Nanobody design against a Burkholderia antibiotic biosynthesis monooxygenase

The target is an antibiotic biosynthesis monooxygenase from Burkholderia.

Target sequence: MSKVDHHSRNCEQEVMLVISIQTLPGKGHEQIAAYEKLAPLVRAEQGCLQYDLHSVVGDENRFVLIERWASTEALAAHDVTPHMIAADAHSPTFRAAPARVLQLAPDSLA

Starting nanobody, numbered sequentially rather than by an antibody scheme: EVQLVESGGGVVQPGGSLRLSCAASGFTFRGYWMSWVRQAPGKGPEWVSSIGRRGYLLLYADSVKGRFTISRDNSKNTLYLQMNSLRPEDTALYYCARDPVYISGGVIIIDFDHSSQGTLVTVSS

Modelled complex:
């Protein structure tokens, strides 16, 4: 029996994520290598507007990933891609903790 | 094999709060979206909320937005629903469900392959 789908008006608004990443000591290069392999696949996904990794000045083991997605639906599709599932299975080998994610609301804080 | 066991239901007055928990076993919890569903007496099931694999993709039915918060702890294989500002119309059997989410035609398809038996939430004065 088919379940009721969730049709969100959020598909008309961008979603922005700020992702804080801490690697194990000396493993920052593994984060960079993982990103370099993954980014072309992610950027080819429908609705990916931005997928950029930045190093943190003064800390070789800390990074920030900036993501923008055209809609909640695009982000949901991204979440279940084989390349993201594989990447999430691999990242614990070089990260000190699960990445911390801030999802920004599309509207102002008013 | 797959087991979902919920807890935290009870009787509360309007405006009160409850926190539901759902303990998962028999599958790789962190690999699945999870959902809460409720069924009021004499009514069909109503989707309440869903959460993505990594815990930050959060979806809510309009009827509960701003009052309910879904969360998960993948290290404990546990799903949560914090219910605040409860109303009599929130009275229902609440159950958690495993969700093999996929996207079709630009729309998120929410469908459940396993669910718990449910915990009763009663909101009355």
């Amino acid at each position: 029996m088919s379940k009721v789908d969730h049709h969100s008006r959020n598909c008309e608004q961008e979603v922005m994520l700020v992702i804080s990443i801490q690697t194990l000591p000396g493993k920052g290069h593994e984060q960079i290598a993982a990103y370099e392999k993954l980014a072309p696949l992610v950027r080819a996904e429908q609705g990916c507007l931005q997928y950029d990794l930045h190093s943190v000045v003064g800390d070789e083991n800390r990074f920030v990933l900036i993501e923008r997605w055209a809609s909640t639906e695009a982000l949901a599709a991204h979440d279940v891609t084989p390349h993201m599932i594989a990447a999430d299975a691999h990242s614990p080998t070089f990260r000190a903790a699960p990445a911390r994610v801030l999802q920004l609301a599309p509207d102002s804080l008013a | 094999e797959v087991q979902l066991v919920e807890s935290g239901g009870g009787v509360v007055q309007p405006g009160g709060s409850l926190r539901l928990s759902c303990a998962a076993s028999g599958f790789t919890f962190r690999g699945y979206w999870m959902s809460w569903v409720r069924q009021a007496p004499g009514k069909g099931p109503e989707w309440v909320s869903s959460i993505g694999r990594r815990g930050y993709l959060l979806l809510y039915a309009d009827s509960v937005k701003g009052r309910f918060t879904i969360s998960r702890d993948n290290s404990k294989n546990t799903l949560y629903l914090q219910m605040n500002s409860l109303r009599p119309e929130d009275t229902a059997l609440y159950y958690c469900a495993r969700d093999p989410v996929y996207i079709s035609g630009g729309v998120i398809i929410i469908d459940f392959d396993h669910s718990s038996q449910g915990t009763l939430v009663t909101v009355s004065s």

All structures and all gains or losses in binding described here are computed predictions, unchecked by experiment.

1. Problem: What does G52S/S104P do, adding a serine to the binder's second binding loop (CDR2) and a proline to its third (CDR3)? Solution: Predicted affinity falls sharply, and the starting design remains the incumbent, the best so far. Binder Gly52 only grazes target Asp79, and Ser104 has no lasting partner, yet the candidate cannot be docked reliably. Either swap might restrict its loop's shape, and this pairing cannot separate them.

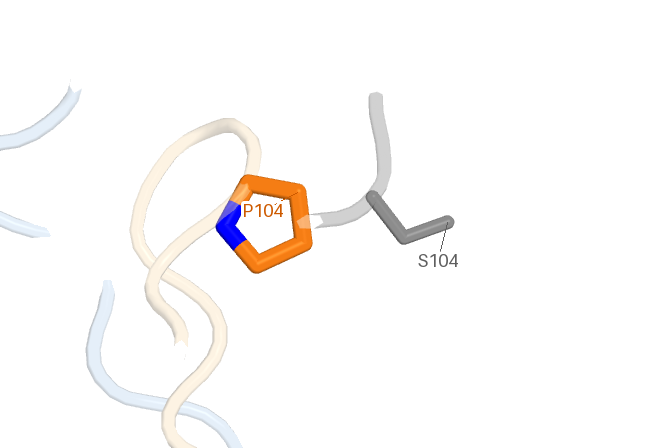
S104P is overlaid on the earlier pose, old side chain gray and new orange, with no target residue (blue in other close-ups) near enough to draw. Each close-up shows one of several predicted models, with close polar atoms joined by dashes; some don't hold up in repeat predictions, and the text doesn't count them.

2. Problem: How does the binder fare with W33D, which trades a large CDR1 ring for a small acid? Solution: It is far less likely to bind, by the model, and is dropped. Trp33 rests against target Ala76 and Val80 and hydrogen-bonds to Asp79, whereas the candidate has no dependable pose. Aspartate probably gives up that packing while bringing negative charge near Asp79.

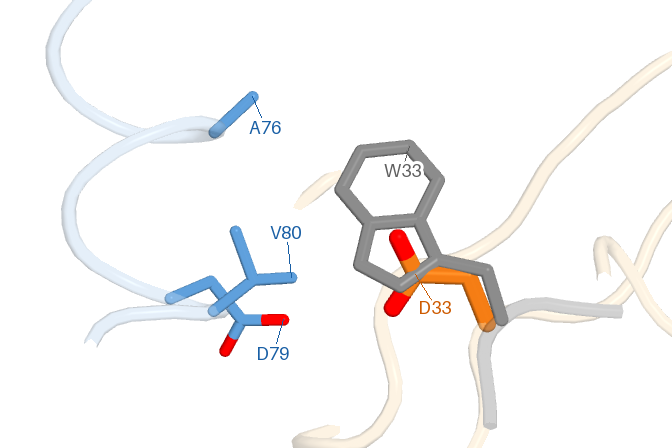
W33D is overlaid on the earlier pose beside target Ala76, Asp79 and Val80.

3. Problem: What follows from R53K/I108K, which puts lysine in both CDR2 and CDR3? Solution: The pair is predicted to be very harmful and is not kept. Binder Arg53 forms salt bridges with target Asp79 and Asp88, hydrogen-bonds to the Asp79 backbone and lies against Ile85. Binder Ile108 leans on target Glu73 and Ala76. No convincing complex emerges with the lysines, and either could be responsible.

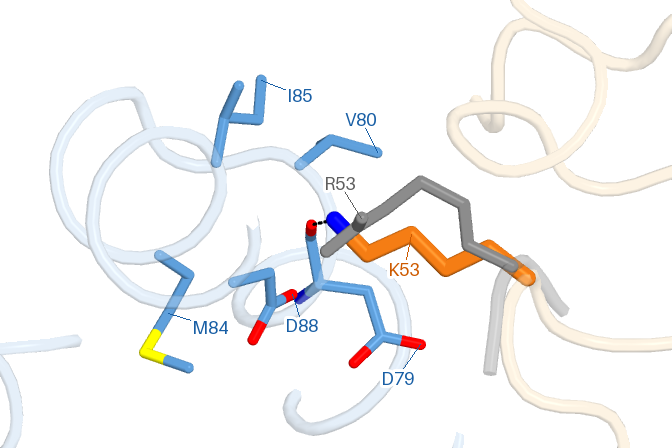
R53K appears with target Asp79, Val80, Met84, Ile85 and Asp88.

4. Problem: G106R gives a CDR3 glycine a long, positive side chain. Does the prediction move? Solution: Predicted affinity holds about level, so the incumbent stays. Gly106 merely brushes target Glu73, while Arg106 makes a salt bridge with Glu12. Binder Ile103 and Ile110 gain packing against target Ala76 and Val4 respectively, but binder Asp111 leaves target Lys3. A new salt bridge need not bring a net gain.

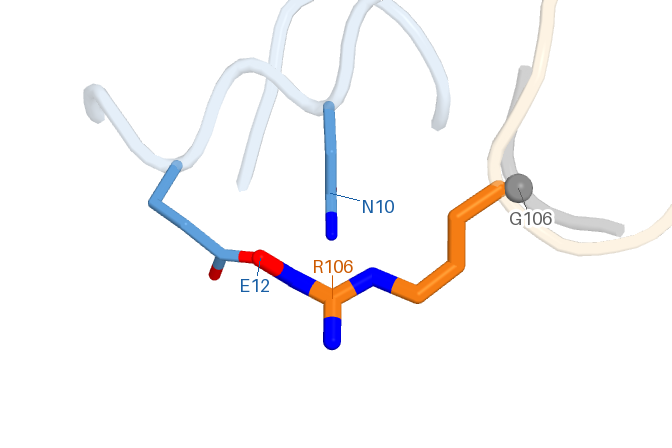
G106R is shown with target Asn10 and Glu12.

5. Problem: What happens with R53Y/V107L, an aromatic ring in CDR2 and a larger hydrophobic residue in CDR3? Solution: The candidate is predicted to bind much more weakly and is set aside. In the incumbent, Arg53 pairs with the two target aspartates and Val107 sits against target His7; the candidate's placement is uncertain. Losing the positive charge is a plausible cause, although Leu107 may contribute.

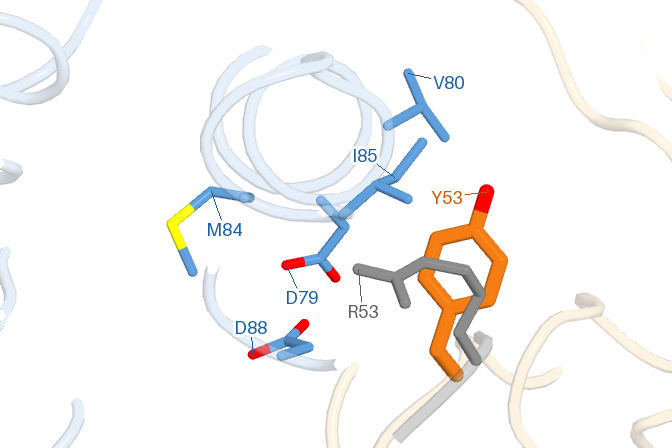
R53Y is drawn among target Asp79, Val80, Met84, Ile85 and Asp88.

6. Problem: How does the lone hydrophobic swap R53L compare with the incumbent? Solution: Predicted affinity falls steeply, so Arg53 stays. The model finds no trustworthy arrangement for this candidate. Leucine could in principle pack against target Ile85, but it cannot reproduce arginine's salt bridges to Asp79 and Asp88, which suggests that packing alone is insufficient here.

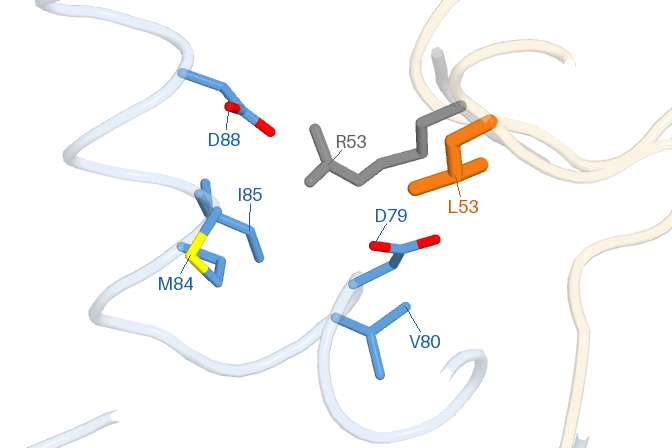
Target Asp79, Val80, Met84, Ile85 and Asp88 are shown around R53L.

7. Problem: V107T/F112H makes two CDR3 positions more polar. What is the effect? Solution: The swaps are predicted to be harmless, but offer no clear gain and are not carried forward. Thr107, similar in shape to valine, keeps the contact with target His7. Where Phe112 skims target Lys3, His112 packs against Ser2 and Val4 and forms a backbone-to-backbone hydrogen bond with Ser2. Binder Arg54 also gains packing with target Asp88, so added contacts alone do not settle the outcome.

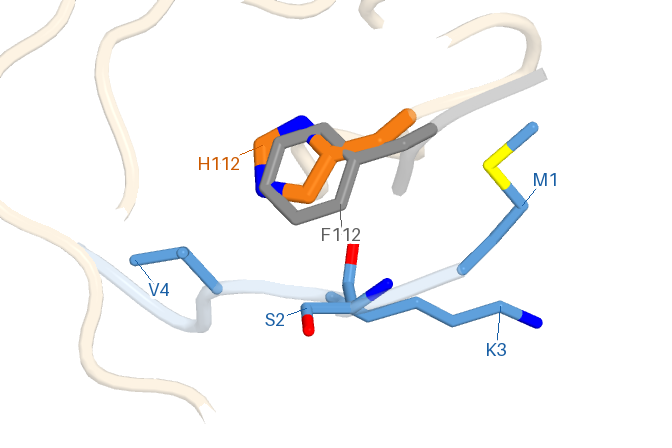
F112H appears beside target Met1, Ser2, Lys3 and Val4.

8. Problem: What does R54Y do, replacing the neighbouring CDR2 arginine with tyrosine? Solution: By the model, binding becomes far less likely, and the swap is discarded. Like Arg53, binder Arg54 forms salt bridges with target Asp79 and Asp88. The tyrosine version has no reliable pose, possibly because this acidic helical patch needs both positive charges.

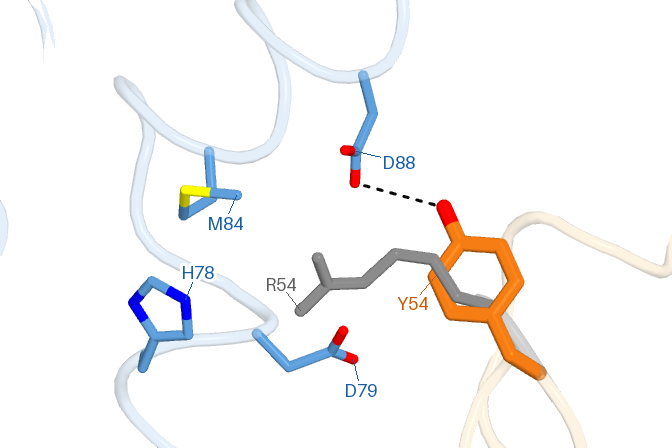
R54Y is shown with target His78, Asp79, Met84 and Asp88.

9. Problem: Where does L57I/G106D lead, with a differently branched side chain in CDR2 and an acid in CDR3? Solution: Predicted affinity is essentially unchanged, and the incumbent remains. Leu57 touches target Leu75, Ala76 and Asp79, and Ile57 keeps all but Ala76. Asp106, like glycine, hardly meets target Glu73. Binder Arg54 gains packing with target Asp88, while binder Asp111 loses target Lys3. Position 106 appears to accept either charge.

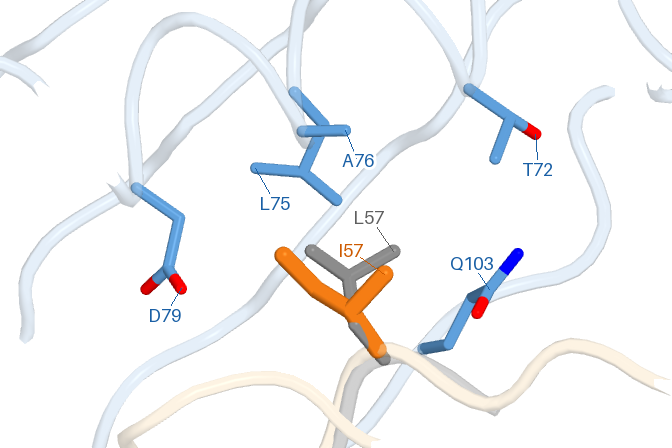
L57I is drawn with target Thr72, Leu75, Ala76, Asp79 and Gln103.

10. Problem: What about R53K on its own, exchanging one positive side chain for another? Solution: This candidate is predicted to bind far more weakly and is rejected. The Arg53 network around target Asp79 and Asp88 gives way to an uncertain complex, even with binder Ile108 intact. Charge alone seems inadequate: arginine's flat guanidinium group reaches farther and donates hydrogen bonds in a geometry that lysine cannot copy.

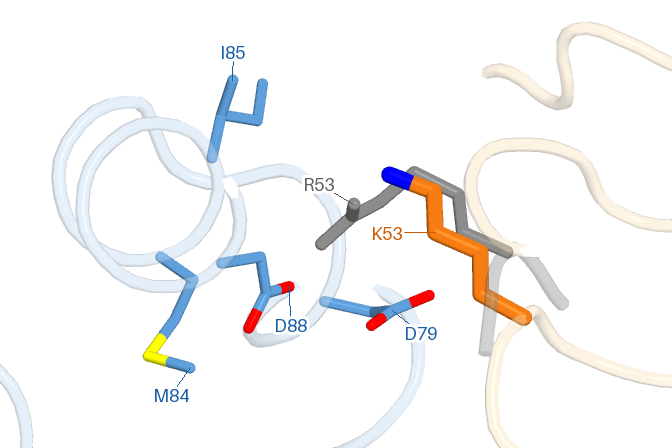
R53K is seen beside target Asp79, Met84, Ile85 and Asp88.

11. Problem: How does R53I fare, placing a compact, branched side chain at the same site? Solution: The swap is predicted to be strongly harmful, leaving the incumbent in place. No credible docking results. Like leucine, isoleucine has no polar group to offer target Asp79 and Asp88, which probably explains their shared outcome.

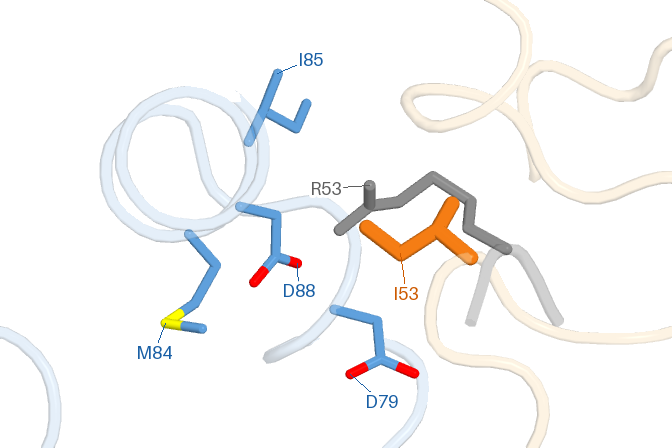
R53I appears with target Asp79, Met84, Ile85 and Asp88.

12. Problem: G31D/G52S replaces one glycine in CDR1 and another in CDR2. What is the result? Solution: Predicted affinity rises, and this candidate becomes the incumbent. Gly31 has no stable contact, while Asp31 just reaches target Ile85; Ser52 grazes target Asp79 as glycine does. New packing appears nearby, with binder Arg54, Tyr56 and Leu57 meeting target Asp88, Ile19 and Thr72 respectively. Replacing flexible glycines may steady the loops, though neither swap can be credited alone. Since Ser52 is acceptable here, S104P becomes the likelier cause of the first candidate's outcome.

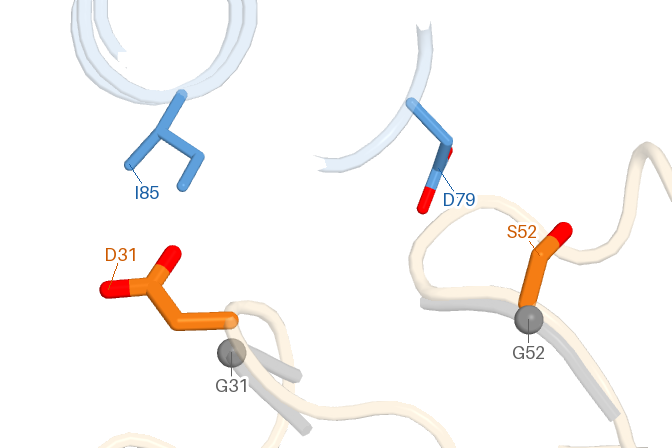
G31D/G52S is shown with target Asp79 and Ile85.

13. Problem: With Asp31 and Ser52 in place, what does the small, polar swap R53T do? Solution: The binder is much less likely to bind, by the model, so arginine is retained. The incumbent's Arg53 still bridges target Asp79 and Asp88 and lies against Ile85, while the candidate cannot be placed with confidence. Threonine can hydrogen-bond, but it is uncharged and presumably too short to span these partners.

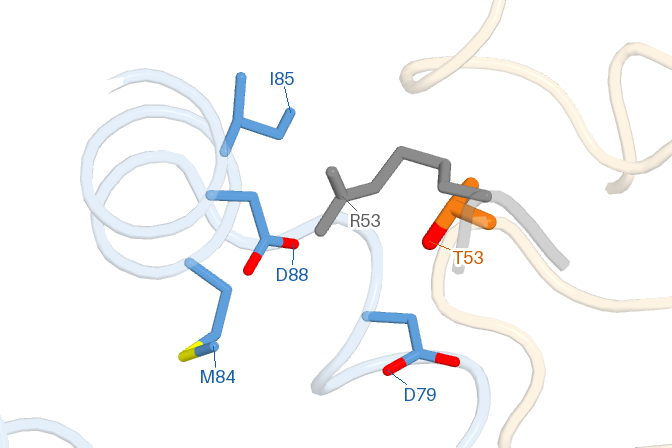
R53T is drawn alongside target Asp79, Met84, Ile85 and Asp88.

14. Problem: What comes of W33Y/S52M, a smaller aromatic in CDR1 with a longer side chain in CDR2? Solution: There is a large fall in predicted affinity, and neither swap is kept. Trp33 packs against target Ala76 and hydrogen-bonds to Asp79, which Ser52 lightly touches. The candidate yields no dependable pose. Tyrosine may miss tryptophan's hydrogen bond, or methionine may crowd Asp79; the two effects cannot be told apart.

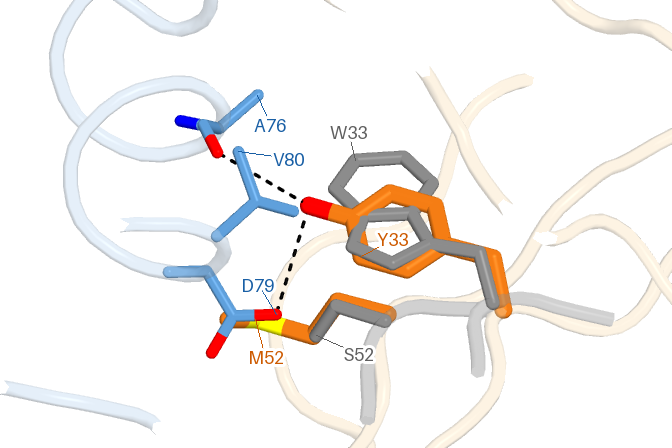
W33Y/S52M appears with target Ala76, Asp79 and Val80.

15. Problem: Y56F/I110L removes a CDR2 hydroxyl and reshapes a CDR3 side chain. How does it compare? Solution: The candidate is predicted to bind about as tightly as the incumbent, which stays. Phe56 preserves tyrosine's packing against the target strand residues Ile19 and Val101, suggesting that the ring matters more than the hydroxyl. At binder position 110, the contact shifts from target His6 to Val4.

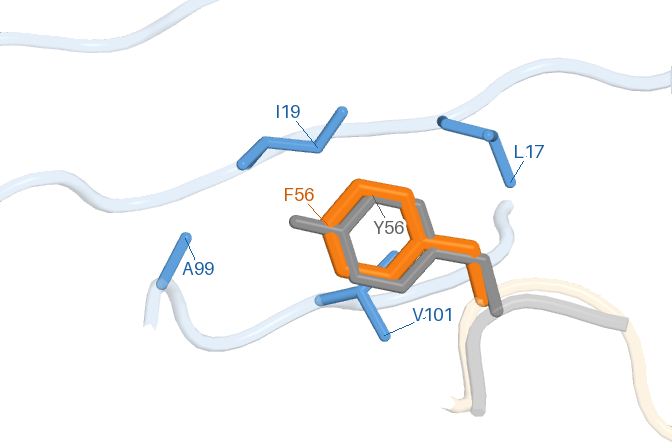
Y56F is shown with target Leu17, Ile19, Ala99 and Val101.

16. Problem: What does P100E do, turning a proline near the start of CDR3 into glutamate? Solution: The swap is predicted to be helpful and joins the incumbent. Neither residue holds a steady target contact, so direct interactions do not explain the gain. Elsewhere, binder Trp33, Ile109 and Ile110 pick up packing with target Val80, Asp5 and Val4 respectively. Removing proline's backbone constraint may let the loop settle against the target.

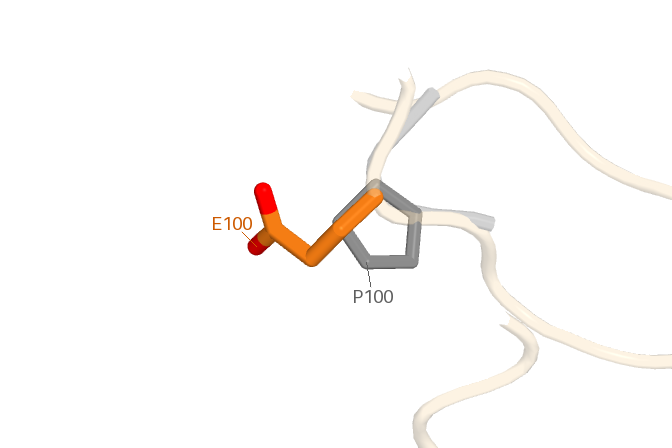
P100E is shown with no target residue close enough to draw.

The best design overall carries G31D/G52S/P100E. It is predicted to bind far more tightly than the starting nanobody, and its interface is modelled with confidence.

Final sequence: EVQLVESGGGVVQPGGSLRLSCAASGFTFRDYWMSWVRQAPGKGPEWVSSISRRGYLLLYADSVKGRFTISRDNSKNTLYLQMNSLRPEDTALYYCARDEVYISGGVIIIDFDHSSQGTLVTVSS

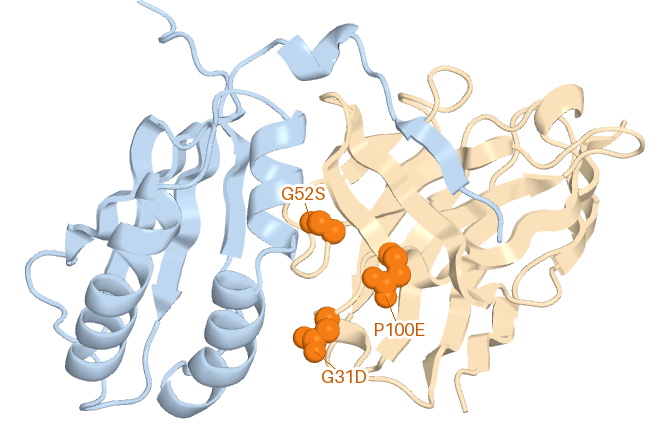
The final complex has the target in pale blue and the binder in pale orange, with side chains that differ from the start as orange spheres.

Above all, the predictions favor arginine at binder positions 53 and 54, facing target Asp79 and Asp88. They also favor keeping binder Trp33, which covers target Ala76 and Val80 while hydrogen-bonding to Asp79. Beside this core, an aromatic ring at binder position 56 suits target Ile19 and Val101, and a branched hydrophobic residue at 57 suits the helix around target Leu75.

In the final model, CDR3 runs along the target's N-terminal segment, with binder Ile108, Ile110 and Phe112 making backbone hydrogen bonds to target His6, Val4 and Ser2 respectively. Binder positions 106, 107, 110 and 112 each tolerate some variation. The predictions also favor Asp31 together with Ser52, and Glu100, all of which have little or no direct contact and may work through loop shape.

The swaps to avoid, by the model, are any tested replacement of Arg53, even lysine, along with tyrosine at 54 and aspartate at 33. S104P and the pair W33Y/S52M also call for caution, although none of those swaps is tested alone.